User: The target is a nucleotidyltransferase family protein from Desulfobacterales.

Target sequence: MREKNLSLDEVLNVLKERKSIFEKKFGISAIGVFGSFANGKSGPGSDVDVVVKMVKPDLFYMVHIKEELENDYQTKVDIIHYRDKMNAFLKKRIDSEAVYV

Starting nanobody, numbered sequentially: QVQLQESGGGLVQAGGSLRLSCAASGNSISGYALGWYRQAPGKERELVASINVFGSTNYADSVKGRFTISRDNAKNTVYLQMNSLKPEDTAVYYCAAPIDTSGILGSRFFKGRLYWGQGTQVTVSS

Structure prediction before any mutation:
């Protein structure tokens, strides 16, 4: 359990700091936050919902992105690879909510 | 739950070749992406090769053109063919598989962790 709330600004600052290294190491082309942090409904212990776009998708890279961000945030990170063909409800949610850095 | 066991490591001269094997048990590998990592003394574990369920591969720049990952789903085994070995390739080599890939392939959030083998030592002498 986290002792303090993360703010949306704190979540975005971490992503901004990580973006260039994740592009080089893991082949992302975009990274953003959606879900409770993006819509202002986050609370103590909220998971951070992260969306990535990847030039060459790789499940091992997604594991490492997740692990590095969990270490940074000290809370659970759910990571989604954004695709043209994905669940329509989830895609619409990301398209409307996501804040990319 | 998949269990992974590496073999095929050893001592080899620079310029030589080794073939590592990773035998899986507990589940079929046909539904899994599989990867080879290595960890040299004092360094972080790094991904050197991966292969997805469709046979598409990815390689670290330091091994591209020298190493080949392959899978034999019938033998439940993944291989790493290592050619033109250099002293810099000296490391413990680990096989890895994601624990849960359903969220990436479907509409669910990715929750994956990696299963790891115990490792096999590769030592390349000059």
């Amino acid at each position: 359990m986290r002792e303090k709330n993360l703010s949306l600004d704190e979540v975005l600052n971490v992503l901004k700091e990580r973006k260039s290294i994740f592009e080089k190491k893991f082949g992302i082309s975009a990274i953003g936050v959606f879900g409770s942090f993006a819509n202002g409904k986050s609370g103590p212990g909220s998971d951070v919902d992260v969306v990535v776009k990847m030039v060459k998708p790789d499940l091992f890279y997604m594991v490492h992105i997740k692990e590095e961000l969990e270490n940074d945030y000290q809370t659970k990170v759910d990571i989604i690879h954004y695709r043209d063909k994905m669940n329509a409800f989830l895609k619409k949610r990301i398209d409307s909510e996501a804040v990319y850095v | 739950q998949v269990q992974l066991q590496e073999s095929g490591g050893g001592l080899v001269q620079a310029g030589g070749s080794l073939r590592l094997s990773c035998a899986a048990s507990g589940n079929s590998i046909s539904g899994y992406a599989l990867g080879w990592y290595r960890q040299a003394p004092g360094k972080e574990r790094e991904l050197v090769a991966s292969i997805n369920v469709f046979g598409s591969t990815n390689y670290a720049d330091s091994v591209k053109g020298r190493f080949t990952i392959s899978r034999d789903n019938a033998k439940n085994t993944v291989y790493l063919q290592m050619n033109s070995l250099k002293p810099e390739d000296t490391a413990v080599y680990y096989c890895a598989a994601p624990i849960d890939t359903s969220g990436i392939l479907g509409s669910r959030f990715f929750k994956g962790r990696l299963y790891w083998g115990q490792g096999t030592q590769v030592t390349v002498s000059s």

Reply: The structures and binding effects discussed here are computed, and only experiments could confirm them.

User: What happens with S50A and L114K? In the nanobody's CDR2, S50 hydrogen-bonds to target D58 and lies against F60. L114, in CDR3, rests on target F60 and V63.

Reply: This design is less likely to bind, by the model, and has no reliable placement. Alanine cannot make the hydrogen bond, and lysine brings charge to a hydrophobic patch, so either could be responsible. The starting nanobody remains the template, the best design so far.

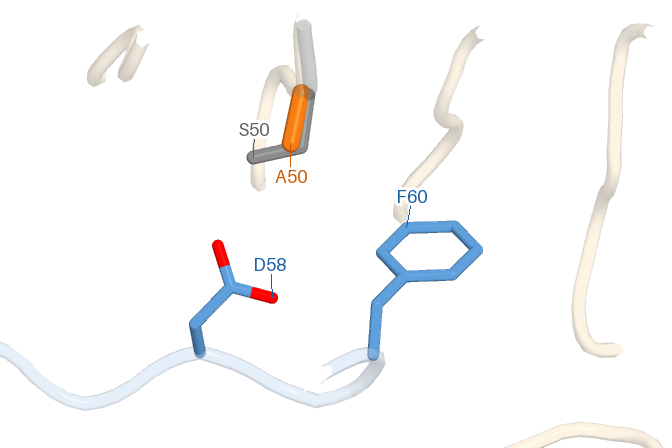
S50A overlaid on the template's pose near target D58 and F60, with the old side chain gray, the new one orange and target residues blue. Throughout, dashed lines are the polar contacts of just the one model drawn; the text follows the consensus of the predictions, so the two can differ.

User: What about S56G with L114G? S56, in CDR2, only grazes target K56, while L114 covers target F60 and V63.

Reply: The pair comes out behind in the prediction, with no trustworthy pose. Losing leucine's hydrophobic contact seems the likelier cause, though both glycines could also loosen their loops.

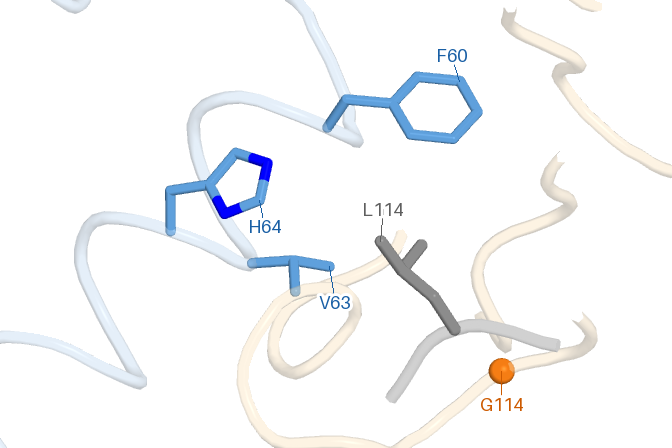
L114G overlaid on the template's pose near target F60, V63 and H64.

User: Suppose that same leucine changes through L114M, alongside S107R in CDR3, where the serine just brushes target N87?

Reply: The prediction puts this design about level with the template, which stays. M114 keeps the contacts with target F60 and V63, and R107 finds no lasting partner. Methionine, flexible and hydrophobic, appears to be a fair substitute for leucine here.

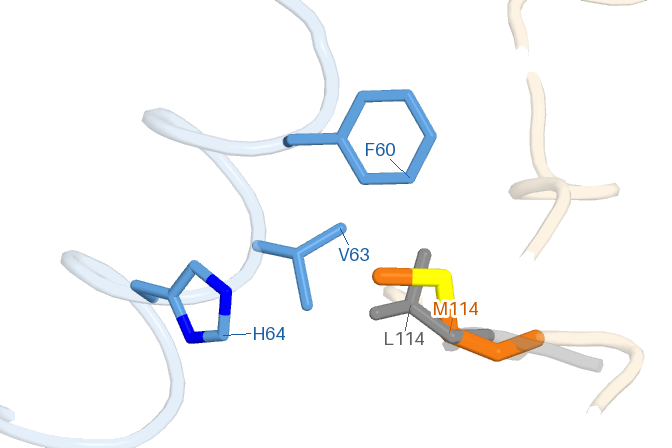
L114M beside target F60, V63 and H64.

User: How do G35Y and S50K fare? G35, in CDR1, is at the fringe of target F60, and S50 bonds to target D58.

Reply: By the model, this nanobody is less likely to bind, and where it would sit is uncertain. Lysine might seem a good partner for aspartate, but both new side chains are much larger and may crowd target F60.

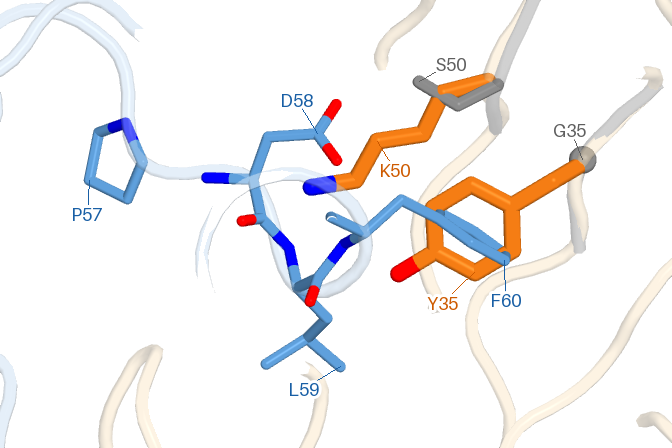
S50K and G35Y overlaid on the template's pose near target D58, L59 and F60.

User: And P98E with L114Y, both in CDR3? P98 lies against target L59 and F60, and L114 against F60 and V63.

Reply: This design falls behind in the prediction and yields no dependable contacts. Burying a glutamate against hydrophobic residues is probably costly, and the tyrosine may be too broad for its space.

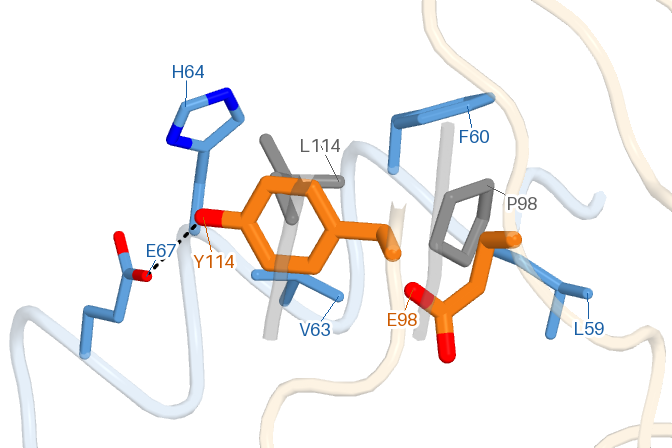
L114Y and P98E near target L59, F60 and V63.

User: What does S50L do alone, replacing the serine that meets target D58 and F60?

Reply: It makes the nanobody less likely to bind, by the model, which cannot place it with confidence. Leucine adds bulk and removes the hydroxyl. Together with the alanine and lysine designs, this suggests that the position needs a small hydrogen-bonding side chain.

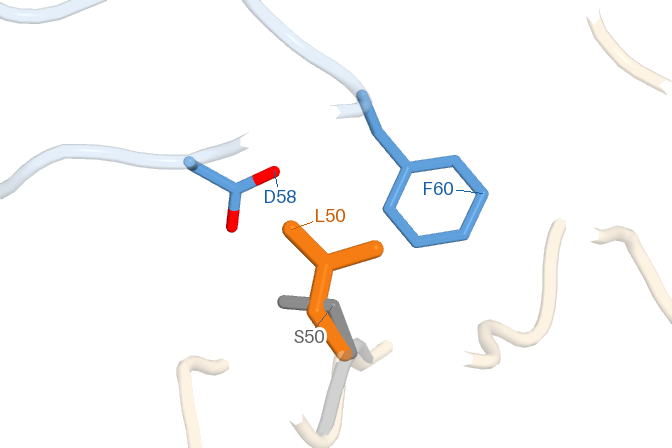
S50L overlaid on the template's pose near target D58 and F60.

User: Take A96Y and L105E in CDR3. A96 has only slight contact with target F60, as does L105 with target R83.

Reply: In the prediction they come out behind, without a settled pose. Nothing shows the glutamate pairing with target R83, and a tyrosine may not fit beside F60, but the two effects cannot be separated.

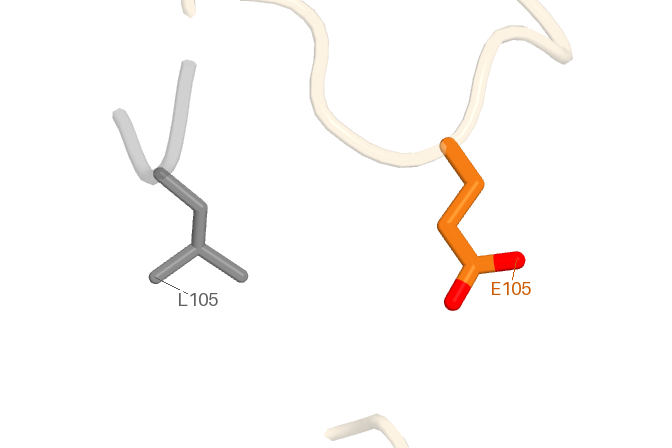
L105E overlaid on the template's pose, with no target residue close enough to draw.

User: What of L34Y and G35E, at two CDR1 positions that skim target F60?

Reply: The model rates this design less likely to bind and gives it no reliable orientation. As with G35Y, a sizable side chain may overfill the glycine's space, although L34Y could contribute too.

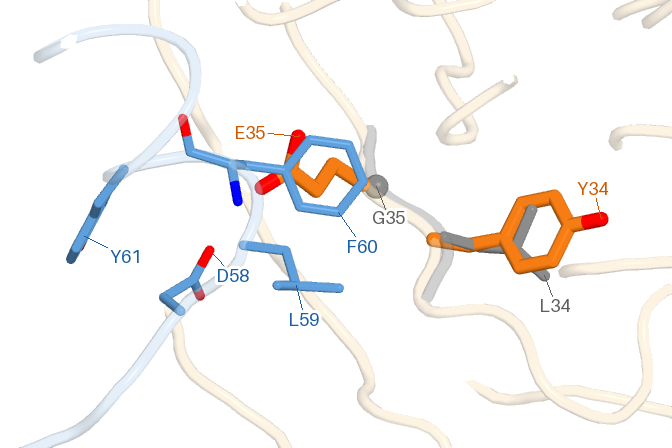
G35E and L34Y overlaid on the template's pose near target D58, L59, F60 and Y61.

User: What if A96Y is paired with S107R? The original residues lightly touch target F60 and N87, respectively.

Reply: The combination comes out behind in the prediction, its placement unresolved. S107R was tolerated alongside L114M, so suspicion falls on the bulky tyrosine at nanobody position 96.

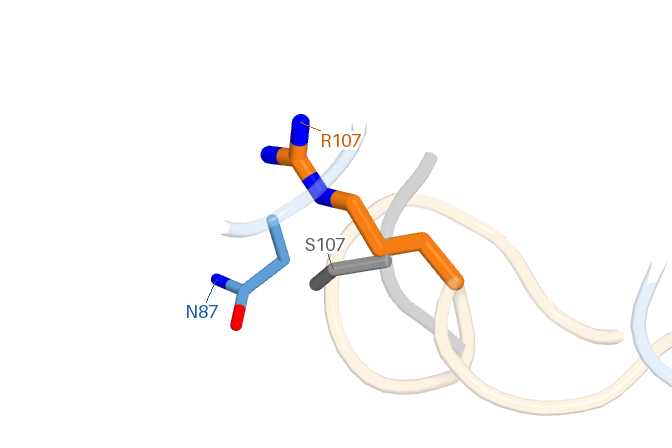
S107R overlaid on the template's pose near target N87.

User: How about F109Y and G112Y in CDR3? F109 nestles against target F34, I80 and L90, while G112 hardly reaches target V63 and K66.

Reply: This design is more likely to bind, by the model, and becomes the template. Y109 lies against target D78 and I80, and Y112 reaches target L59. The first mutation keeps an aromatic ring while adding a hydroxyl near acidic residues, and the second supplies contact surface that glycine lacks. Either or both may explain the gain.

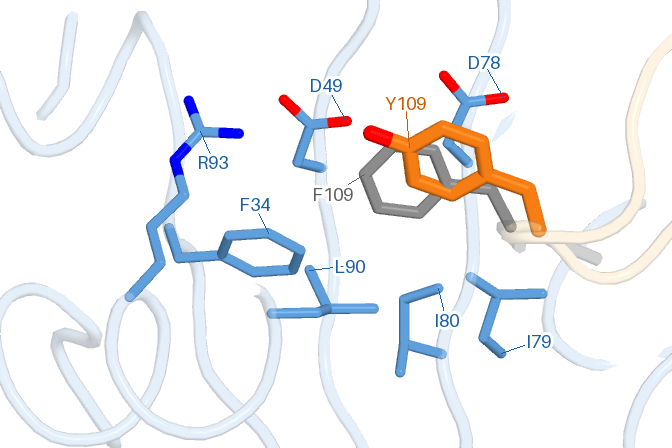
F109Y among target F34, D49, D78, I80 and L90.

User: On this template, what do A96Y and Y109V do? A96 borders target F60, and Y109 contacts target D78 and I80.

Reply: They come out far behind in the prediction, and no convincing pose remains. Valine gives up the ring's reach, which plausibly compounds crowding from A96Y.

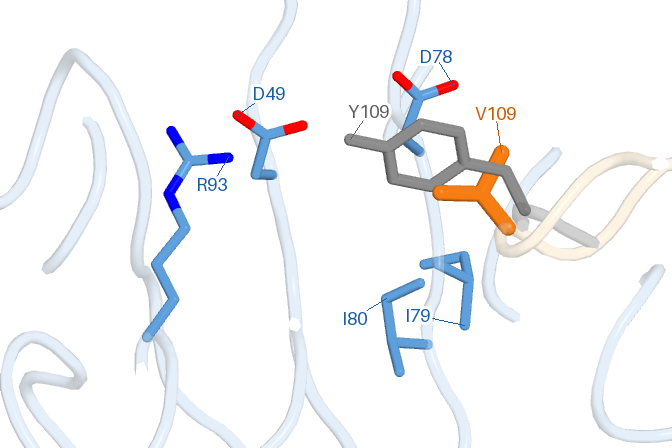
Y109V near target D49, D78 and I80.

User: Consider L34R with N58D. L34 grazes target F60. N58, in CDR2, touches target K56 and Y61 and hydrogen-bonds to target D58.

Reply: The result is less likely to bind, by the model. R34 still makes only slight contact with target F60. The nanobody's new D58 sits near the target's D58, and the bond from nanobody S50 to that target residue disappears. Repulsion between the two aspartates is the likely explanation.

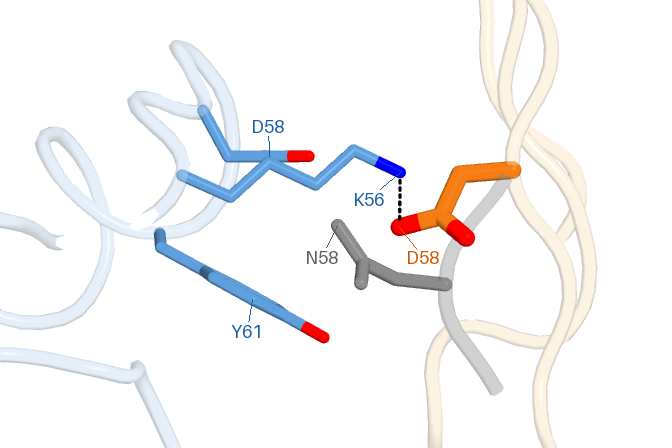
N58D beside target K56, D58 and Y61.

User: And A96V with L114Y, where the alanine edges target F60 and the leucine covers F60 and V63?

Reply: The prediction leaves this design far behind, with no credible placement. Both mutations add bulk around target F60, so even valine may be too large at nanobody position 96, though L114Y could account for the loss.

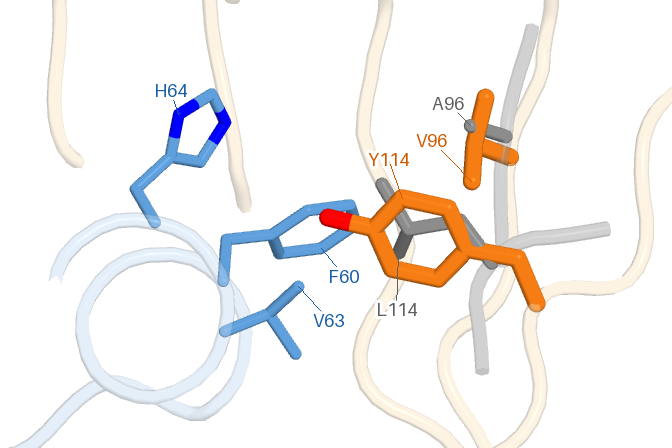
L114Y and A96V near target F60, V63 and H64.

User: What about A33L alone? This CDR1 alanine makes glancing contact with target L59 and F60.

Reply: By the model, the nanobody is much less likely to bind, and its pose becomes uncertain. Leucine matches the hydrophobic surroundings, so size is the probable problem: a light contact need not mean spare room.

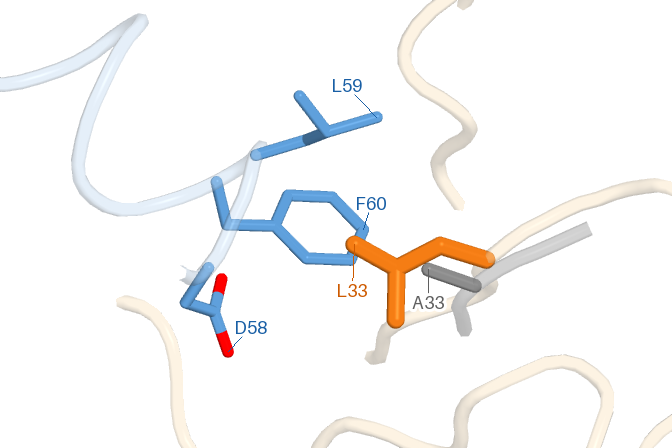
A33L near target D58, L59 and F60.

User: What follows from L105I and K111E in CDR3? In the current template, L105 has no consistent target contact, and K111 forms a salt bridge with target D78.

Reply: This design comes out ahead in the prediction and takes over as the template. I105 also lacks a steady partner. E111 forms a salt bridge with target K76 but lies near the like-charged D78. Since one salt bridge replaces another, the contacts do not clearly explain the gain.

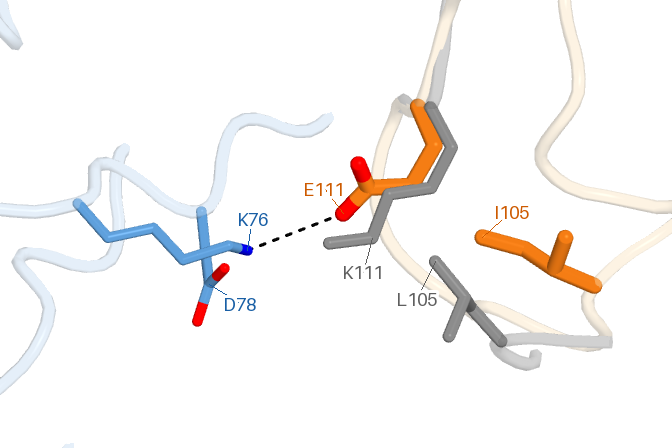
K111E and L105I, shown with target K76 and D78.

User: What does P98L do to the CDR3 proline resting on target L59 and F60?

Reply: It makes the design more likely to bind, by the model, and is carried into the template. L98 keeps both contacts and extends to target V63. Nanobody A33 now sits firmly against target F60, although E111 loses its salt bridge to target K76. Leucine probably fills this hydrophobic patch more completely than proline.

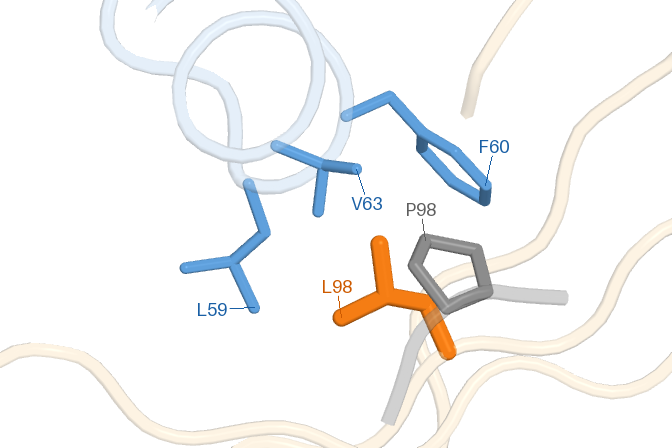
P98L beside target L59, F60 and V63.

User: And L98F, with that leucine touching target L59, F60 and V63?

Reply: It comes out far behind in the prediction, so leucine stays. F98 touches the same residues, but elsewhere in CDR3, Y109 loses contact with target F34, F110 loses its backbone hydrogen bond with target I79, and Y112 loses its hydrogen bond to target E67. The larger, rigid ring seems to push the loop out of position.

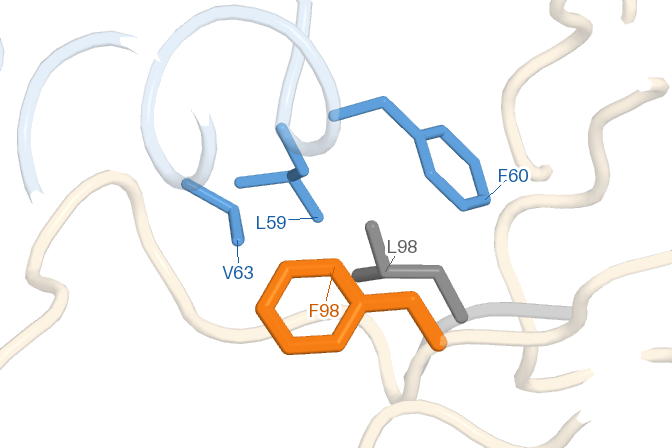
L98F beside target L59, F60 and V63.

User: Which design is best overall, and what does this target want from a binder?

Reply: The best carries P98L, L105I, F109Y, K111E and G112Y. It comes out far ahead of the starting nanobody in the prediction, with a confidently modelled interface.

Its sequence: QVQLQESGGGLVQAGGSLRLSCAASGNSISGYALGWYRQAPGKERELVASINVFGSTNYADSVKGRFTISRDNAKNTVYLQMNSLKPEDTAVYYCAALIDTSGIIGSRYFEYRLYWGQGTQVTVSS

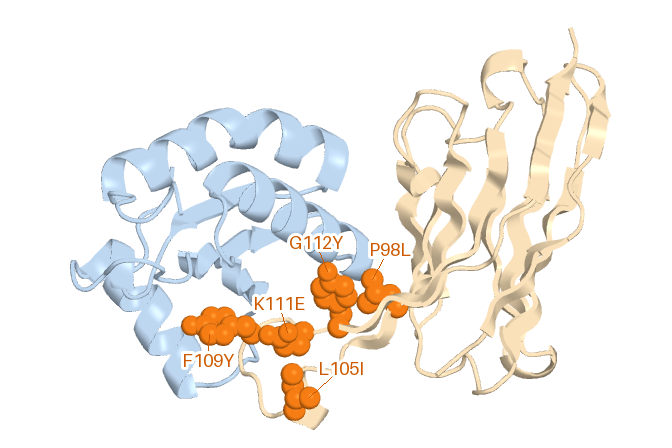
The final complex, with the target pale blue, the nanobody pale orange and side chains that differ from the start as orange spheres.

The predictions favor a snug hydrophobic fit around target L59, F60 and V63. Leucine suits nanobody position 98, and leucine or methionine suits 114. Framework residues Y37 and L47 also enclose target F60, with Y37 hydrogen-bonding to target H64. Nearby, nanobody A33, G35 and A96 seem best left small, though only position 33 is changed in isolation.

Target D58 favors neutral hydrogen-bonding partners, supplied by nanobody S50 and N58. Aromatic residues carry the rest of the CDR3 interface. Y109 touches target F34 and D78 and hydrogen-bonds to D49. F110 lies against target L59, M62 and V63 and pairs its backbone with I79. Y112 contacts target V63 and K66 and hydrogen-bonds to E67. The value of nanobody I105 and E111 remains unexplained.

The predictions argue against charged side chains on the hydrophobic patch, an acidic residue facing target D58, and extra bulk around target F60, whether a leucine at nanobody position 33 or 50 or a phenylalanine at 98.